# Editing a minibinder against a DUF4174 domain

The surface covered by this binder is a patch of short helices, strands and loops on a DUF4174 domain-containing protein from Alphaproteobacteria. It mixes hydrophobic side chains, including an exposed tryptophan, with arginines and accessible stretches of backbone. Every structure and binding outcome described here was computed, and none was measured.

Target sequence: MTRTLALVFSALFPLVAMAADGSAPADEDFVRPAGDSELSEYLWVNRPIVVFADTPADPRFRQQIDMLLEGEAAMRDRDVVVLTDTDPSARSPIRSQLRPRGFQMVFVDKDGVVKLRKPSPWSTREIGRSIDKTPLREREIRERREGG

Starting binder, 69 residues: QQLEGETPEEYKARITAQNEQALEQARQGEKTPELREYLFNGPVIFLTEEQLAEVDEYQRLYDEYERQQ

Structure prediction before any mutation:
């Protein structure tokens, strides 16, 4: 039974489930609210994809989250976590650090450097290609081959 | 990006120093696309709240500078 729809405040799928925020039912393993977290929590562990909008009703926000969920396996293979922030007035620490305007998808690499800022949704294919071109990902792939 | 063999602590120290260098250039009035890009999209996780405010002010001054070009 998918409580995600029943919890109604984290509509990772149909927002028709009336989710107001992601605090209770979010998939905290892959998609989760930015909340009070800080980017430093992810240093050398994960690649945050932070999805900003001025409201949860922004169609670009819903589209971007849907696209990320469609490619979840490929994103998890690259240590991606998806953080959401749709309430500028909350002034989350991550929003203060990244300083978005309106809708933005922001890719932060494991070294804490912003590698992309996009004002429109991007597919996991495009995001994955951007990750794979970084020196850090090239090193990871090389080390898998040598360490296997 | 992390240098070969660099520990996380060494990375943080190096980037903190780079950030302060960039902020000093900003305080001296440098207006280049490279400095703007570094301060806006660099490794922001090591900037203090005070330094983030300096970055915000620099972006405002840069935007004013560009309008006058």
């Amino acid at each position: 039974m998918t409580r995600t729809l029943a919890l109604v405040f984290s509509a990772l799928f149909p927002l028709v489930a009336m989710a107001a925020d992601g605090s209770a039912p979010a998939d905290e393993d892959f998609v989760r609210p930015a909340g009070d977290s800080e980017l430093s929590e992810y240093l050398w562990v994960n690649r945050p994809i932070v999805v900003f909008a001025d409201t949860p009703a922004d169609p670009r926000f819903r589209q971007q989250i849907d696209m990320l969920l469609e490619g979840e396996a490929a994103m998890r293979d690259r240590d991606v976590v998806v953080l959401t922030d749709t309430d500028p007035s909350a002034r989350s620490p991550i929003r203060s650090q990244l300083r978005p305007r309106g809708f933005q998808m922001v890719f932060v690499d494991k070294d804490g450097v912003v590698k992309l800022r996009k004002p429109s949704p991007w597919s996991t294919r495009e995001i994955g290609r951007s990750i794979d071109k970084t020196p850090l990902r090239e090193r990871e792939i090389r080390e898998r081959r040598e360490g296997g | 990006q992390q240098l070969e063999g660099e520990t996380p602590e060494e990375y943080k120290a190096r980037i903190t120093a780079q950030n302060e260098q960039a902020l000093e250039q900003a305080r001296q009035g440098e207006k280049t696309p490279e400095l703007r890009e570094y301060l806006f999209n660099g490794p922001v996780i090591f900037l203090t709240e005070e330094q983030l405010a300096e970055v915000d002010e620099y972006q405002r001054l840069y935007d004013e500078y560009e309008r006058q070009q």

In the starting model, the binder's N-terminal region and first helix lay against target Trp44. The end of its second helix and the following loop ran past target Gly112 to Val114, with the loop also reaching target Leu39 and Leu43. Its third helix met target Gln97 and Arg99. All edits were made in the binder, each on the best design so far.

## Round 1: Phe40Met

Phe40Met left predicted affinity essentially unchanged. At the end of the second helix, Phe40 had rested against target Arg99 and Arg117, and its backbone had hydrogen-bonded to Arg99. Methionine only grazed the two arginines. The contacts do not explain why that cost nothing, and the starting design stayed in place.

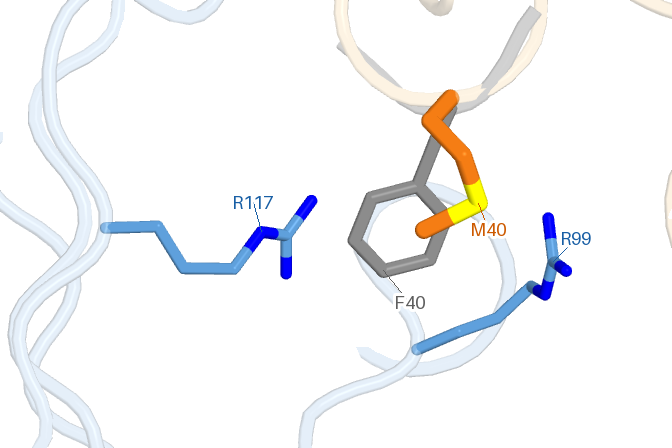
Phe40Met beside target Arg99 and Arg117, with the old side chain in gray, the new one in orange and target residues in blue. Only one of the repeated predictions is pictured each time, with dashes for its possible hydrogen bonds; a bond that most other predictions lack is treated as absent in the text.

## Round 2: Tyr11Leu

Tyr11Leu produced a large predicted loss. From the first helix, tyrosine had contacted target Trp44 and Asp111 and hydrogen-bonded to the Asp111 backbone. With leucine, the binder could not be placed reliably. Leucine lacks both the flat ring and the hydroxyl, so either or both may have been missed. Tyr11 was retained.

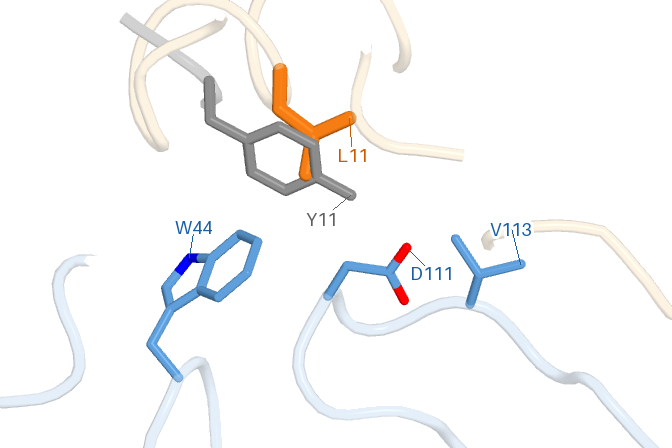
Tyr11Leu with target Trp44, Asp111 and Val113.

## Round 3: Ile45Lys

With Ile45Lys, the modelled interface deteriorated sharply. Ile45, in the loop after the second helix, had nestled against target Leu39, Leu43 and Gly112, whereas the lysine variant had no trustworthy binding arrangement. A long, charged side chain was probably a poor match for this snug, largely nonpolar spot. The edit was dropped.

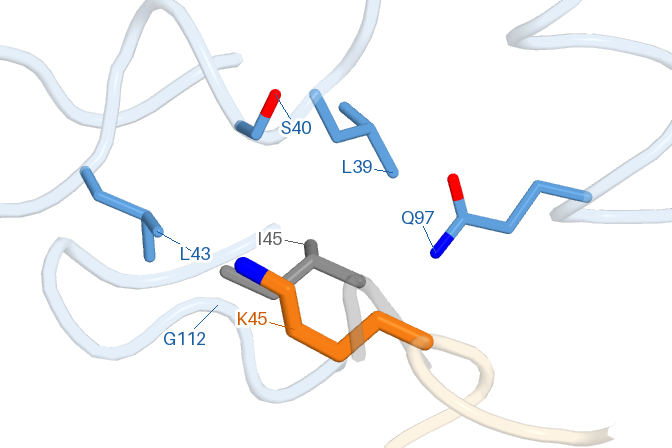
Ile45Lys among target Leu39, Ser40, Leu43, Gln97 and Gly112.

## Round 4: Gln1Ile

Gln1Ile made no appreciable difference to predicted binding. The terminal glutamine had only brushed target Asp111 and Pro135, and isoleucine found no consistent partner. Chain ends are often mobile, which may be why adding a hydrophobic group here achieved so little. Glutamine stayed.

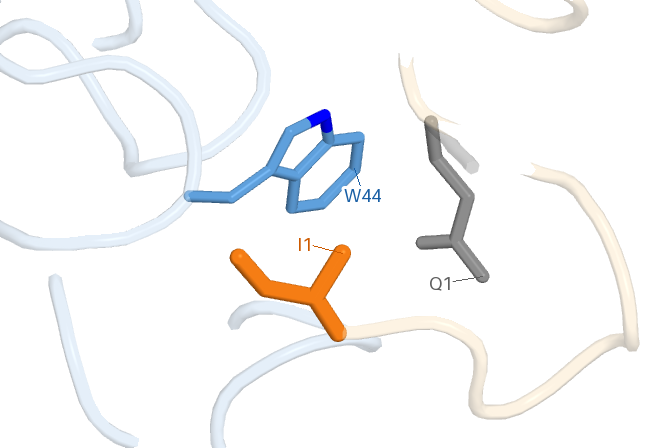
Gln1Ile and target Trp44, with the old binder superimposed on the new pose.

## Round 5: Asn41Ala

Predicted affinity decreased with Asn41Ala. Asn41, at the end of the second helix, had leaned on target Val114, formed a backbone-to-backbone hydrogen bond with it, and hydrogen-bonded to target Arg117. The alanine variant's placement was uncertain. Alanine keeps the backbone groups but has no amide to offer an arginine, which suggests that the side chain itself mattered. Asn41 was kept.

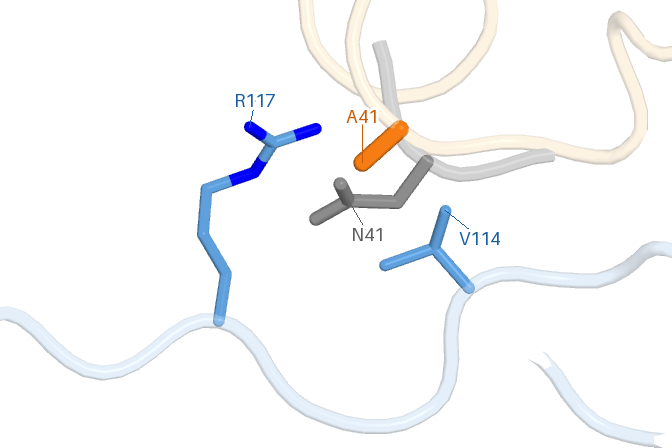
Asn41Ala next to target Val114 and Arg117.

## Round 6: Phe46Glu

Phe46Glu was predicted to weaken binding. The ring of this loop residue had covered target Leu43, and with glutamate no dependable model of the complex emerged. A carboxylate gains little from a leucine and is costly to remove from water, a plausible reason for the loss. The starting design remained the best design so far.

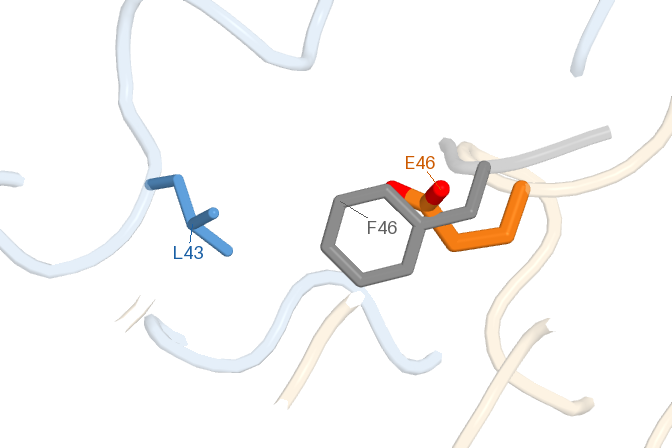
Phe46Glu beside target Leu43.

## Round 7: Ile45Thr

The modelled interface improved with Ile45Thr. Threonine kept isoleucine's contacts with target Leu39, Leu43 and Gly112, added one with target Ser40, and hydrogen-bonded to the Gly112 backbone. Like isoleucine, threonine branches close to the main chain, but it also carries a hydroxyl. It seems to have suited a site lined by both leucines and polar backbone, where the polar group of lysine had probably sat on too long an arm.

The surroundings shifted too. Binder Gly42 gained a backbone-to-backbone hydrogen bond with target Val114, and binder Asp56 settled against target Arg99. Meanwhile, binder Phe40 lost its hydrogen bond and contact with Arg99, and binder Pro43 left target Val113. The benefit may therefore have involved the whole loop. This became the best design so far.

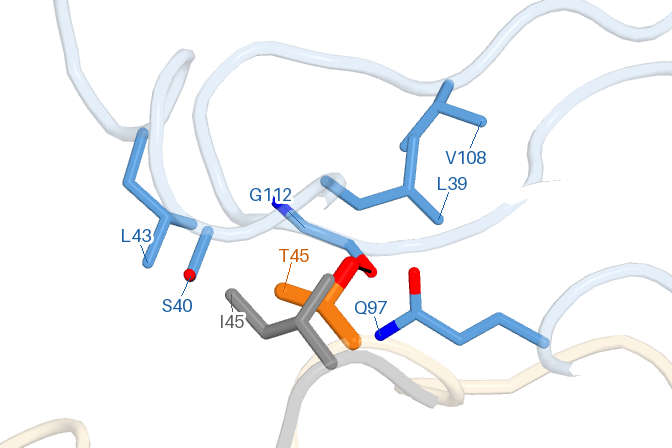
Ile45Thr with target Leu39, Ser40, Leu43, Gln97, Val108 and Gly112.

## Round 8: Leu52Ala

Leu52Ala was predicted to weaken binding greatly. Leucine had reached from the third helix to target Gln97, while alanine made only glancing contact with target Ser96 and Arg99. Binder Val44 gained a contact with target Val114 and the backbone of binder Thr45 hydrogen-bonded to Gln97, but binder Gln1 lost touch with target Pro135. The new contacts apparently could not replace the leucine's bulk, and the edit was discarded.

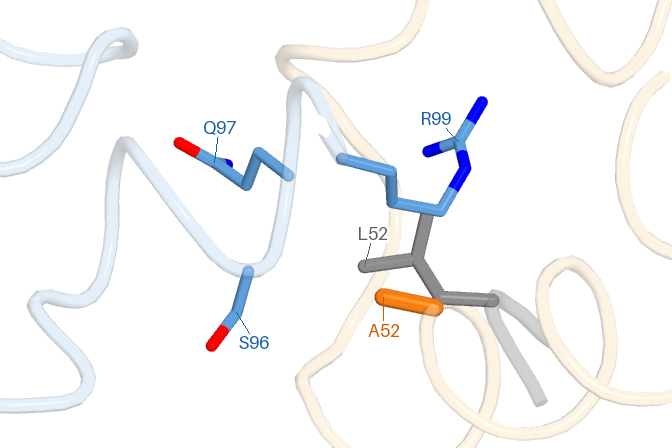
Leu52Ala near target Ser96, Gln97 and Arg99.

## Round 9: Leu52Met

Leu52Met gave a predicted loss. Methionine still lay against target Gln97, and binder Phe40 regained contact with target Arg99, so the contacts alone do not account for the result. Taken with alanine's larger loss, it suggests that hydrophobic bulk helped here and that leucine's branched shape fitted better than a flexible chain. Leu52 stayed.

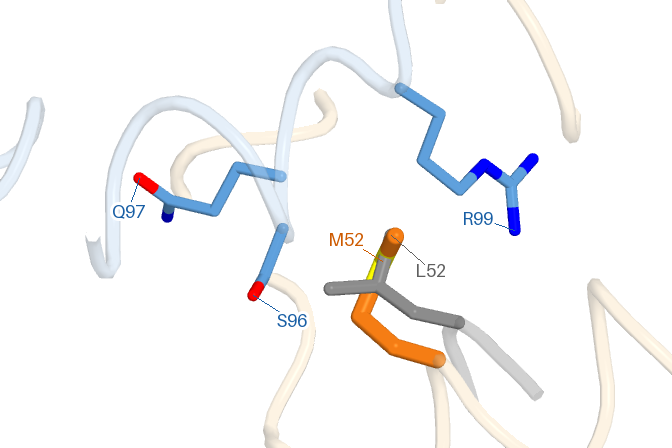
Leu52Met near target Ser96, Gln97 and Arg99.

## Round 10: Phe46Gly

The modelled interface deteriorated with Phe46Gly. Removing the ring left this position without a lasting contact to target Leu43 or any other target residue. The loop rearranged: binder Pro43 met target Val113, and binder Val44 contacted target Leu39 and made a backbone-to-backbone hydrogen bond with target Gly112.

In exchange, binder Gly42 lost its hydrogen bond to target Val114, binder Thr45 left Leu39, and binder Gln1 left target Pro135. The phenylalanine may thus have held the loop in position as well as covering Leu43. It was retained.

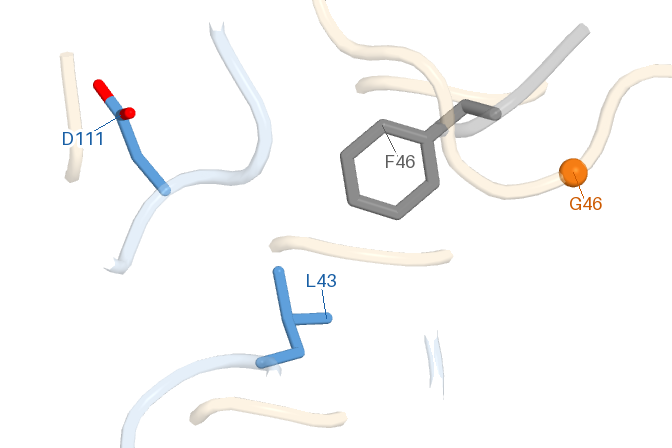
Phe46Gly with target Leu43 and Asp111.

## Round 11: Phe40Met

Phe40Met, now made on the Thr45 design, increased predicted affinity. In this background, phenylalanine rested only on target Arg117. Methionine instead lay along target Arg99, while its backbone hydrogen-bonded to Arg117. Binder Gln2 also gained a hydrogen bond to target Arg139, although binder Asp56 lost its close packing with Arg99.

An arginine has a hydrocarbon stem that a flexible, nonpolar side chain can follow. Since this edit had been neutral in round 1, the shift accompanying Thr45 probably created the opportunity. An edit's value can depend on its neighbors. Met40 joined Thr45 in the best design so far.

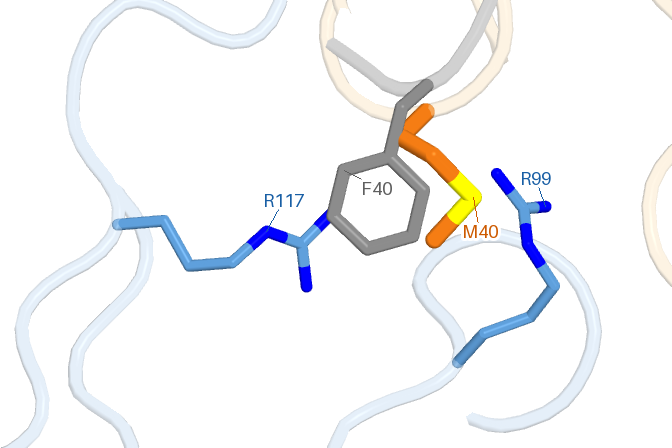
Phe40Met in the Thr45 background, beside target Arg99 and Arg117.

## Round 12: Gly42Leu

Predicted affinity fell steeply with Gly42Leu. Gly42, just past the second helix, had been hydrogen-bonded backbone to backbone with target Val114, and the leucine variant could not be positioned with any certainty. Glycine allows close approaches and backbone angles that other residues find difficult, and leucine may have prevented either. The edit was not kept.

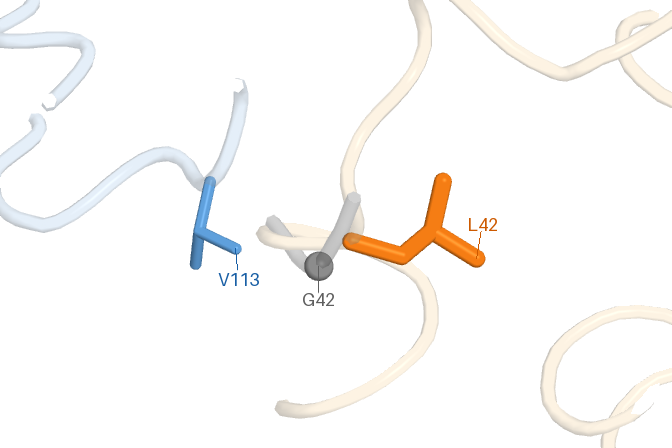
Gly42Leu next to target Val113.

## Round 13: Gln59Met

Gln59Met brought a predicted gain. On the third helix, glutamine had made no persistent contact with the target, and methionine just reached target Arg99. A little more nonpolar surface near that arginine's stem might have helped, but so faint a contact does not fully explain the result. Met59 was carried forward with Met40 and Thr45.

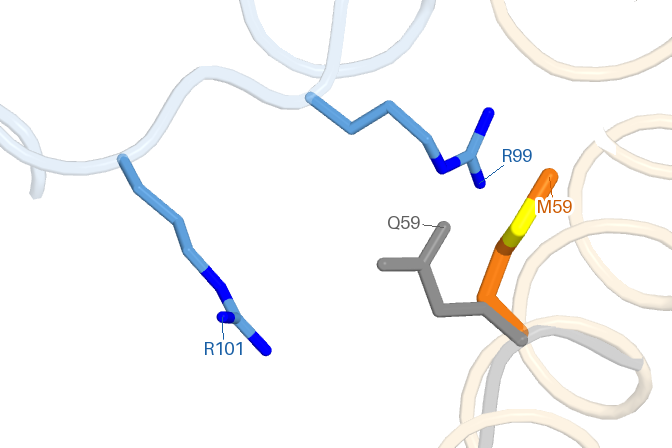
Gln59Met near target Arg99 and Arg101.

## Round 14: Phe46Met

With Phe46Met came a large predicted loss. Methionine still touched target Leu43, as phenylalanine had, but the neighboring binder Thr45 lost its contacts with target Ser40 and Leu43. Hydrophobicity alone was evidently insufficient. As with glycine, the disturbance at Thr45 hinted that the rigid ring supported the loop. Phe46 remained.

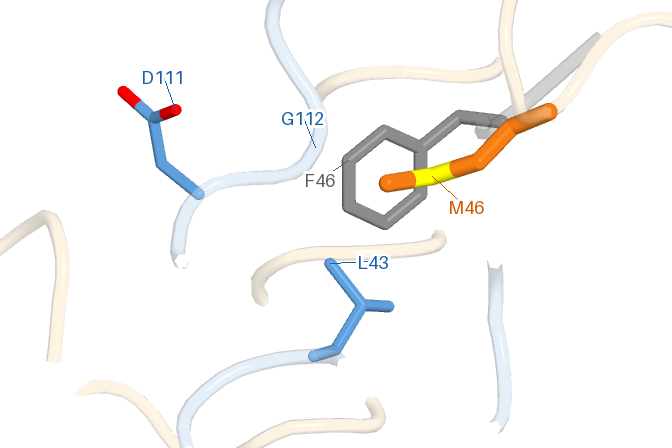
Phe46Met with target Leu43, Asp111 and Gly112.

## Round 15: Val55Trp

The modelled interface deteriorated badly with Val55Trp. Both the valine and the tryptophan reached from the third helix to target Arg99, but with tryptophan present, binder Met40 lost its own contact with that arginine. Tryptophan often stacks well on arginine, yet here its bulk may have crowded an already occupied site. Valine was kept.

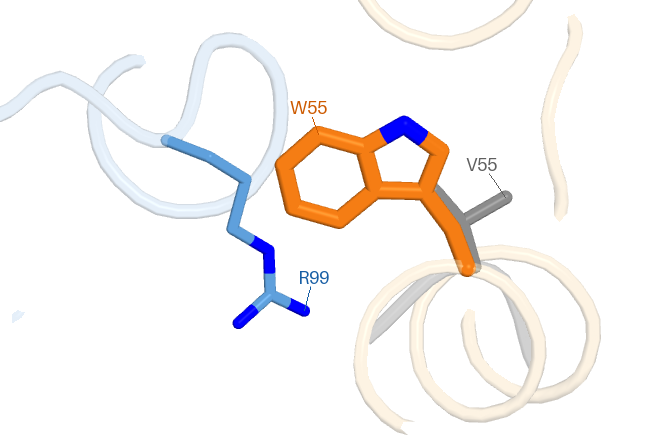
Val55Trp against target Arg99.

## Round 16: Phe46Arg

Phe46Arg was predicted to weaken binding severely. The phenylalanine contact with target Leu43 gave way to a complex whose arrangement was unreliable. Arginine is large, but also flexible and charged, and probably could not substitute for a nonpolar ring against a leucine. The best design so far was unchanged.

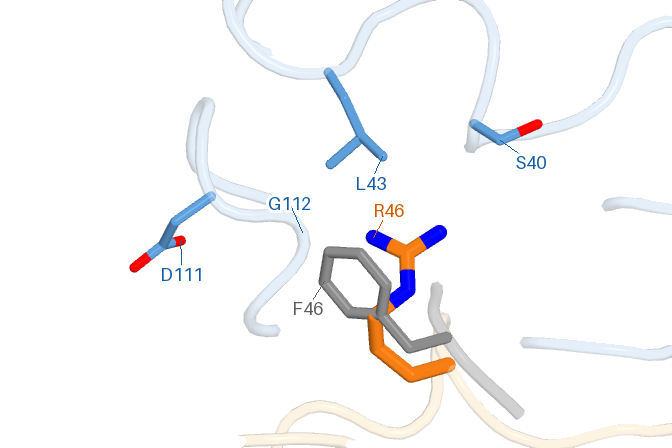
Phe46Arg among target Ser40, Leu43, Asp111 and Gly112.

## Round 17: Gly42Asn

Gly42Asn decreased predicted affinity. Asparagine only skimmed target Val113, and the backbone hydrogen bond to target Val114 was now made by binder Asn41. Binder Pro43 gained contact with Val113 and binder Val44 with target Gln97, but binder Thr45 lost both its hydrogen bond and its contact with target Gly112.

Asparagine tolerates some of glycine's unusual backbone angles, which may be why it fared less badly than leucine. Even so, it seemed to push the loop out of its preferred alignment, and Gly42 was retained.

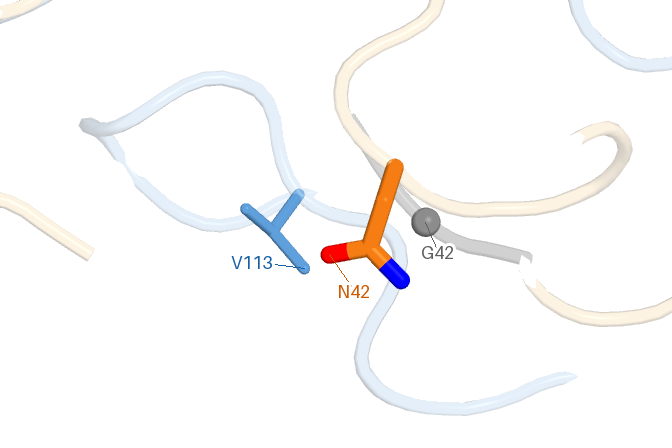
Gly42Asn next to target Val113.

## The best design overall

The design from round 13, combining Ile45Thr, Phe40Met and Gln59Met, came out on top. It was predicted to bind far more strongly than the starting design, and its interface was modelled with confidence.

Final binder: QQLEGETPEEYKARITAQNEQALEQARQGEKTPELREYLMNGPVTFLTEEQLAEVDEYMRLYDEYERQQ

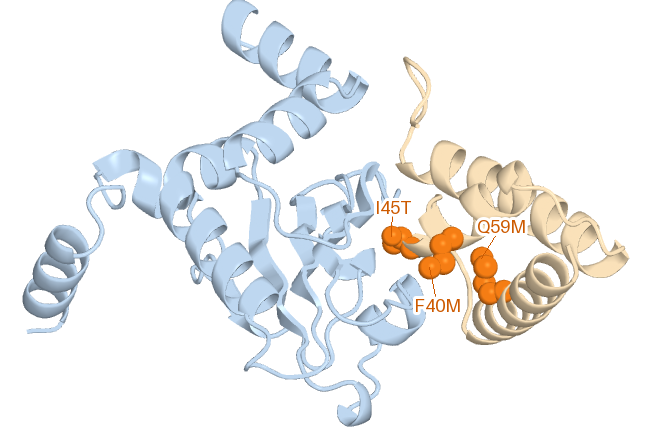
The final complex, with the target in pale blue, the binder in pale orange and the side chains changed by Phe40Met, Ile45Thr and Gln59Met as orange spheres.

## What this target wants from a binder

The predictions favor a closely fitted loop along target Gly112 to Val114. On the binder, that means an amide at Asn41 for target Arg117, no side chain at Gly42 so its backbone can pair with target Val114, and a small, branched hydroxyl side chain at Thr45 to meet target Leu39 and Leu43 while hydrogen-bonding to Gly112. Binder Phe46 is best left as a ring over Leu43, since glutamate, glycine, methionine and arginine all gave predicted losses.

On one flank, the models favor binder Tyr11, with its ring against target Trp44 and its hydrogen bond to the Asp111 backbone. On the other, they favor binder Leu52 against target Gln97 and moderately sized nonpolar side chains around target Arg99: Val55, Met59 and, with Thr45 present, Met40. Binder Asp56 and Asp63 formed salt bridges with target Arg99 and Arg101, respectively, in the final model, though neither was tested by an edit.

The changes to avoid, according to these predictions, are charges at binder positions 45 and 46, a side chain at 42, loss of the functional groups at 11 and 41, a smaller or more flexible residue at 52, and a bulky ring at 55.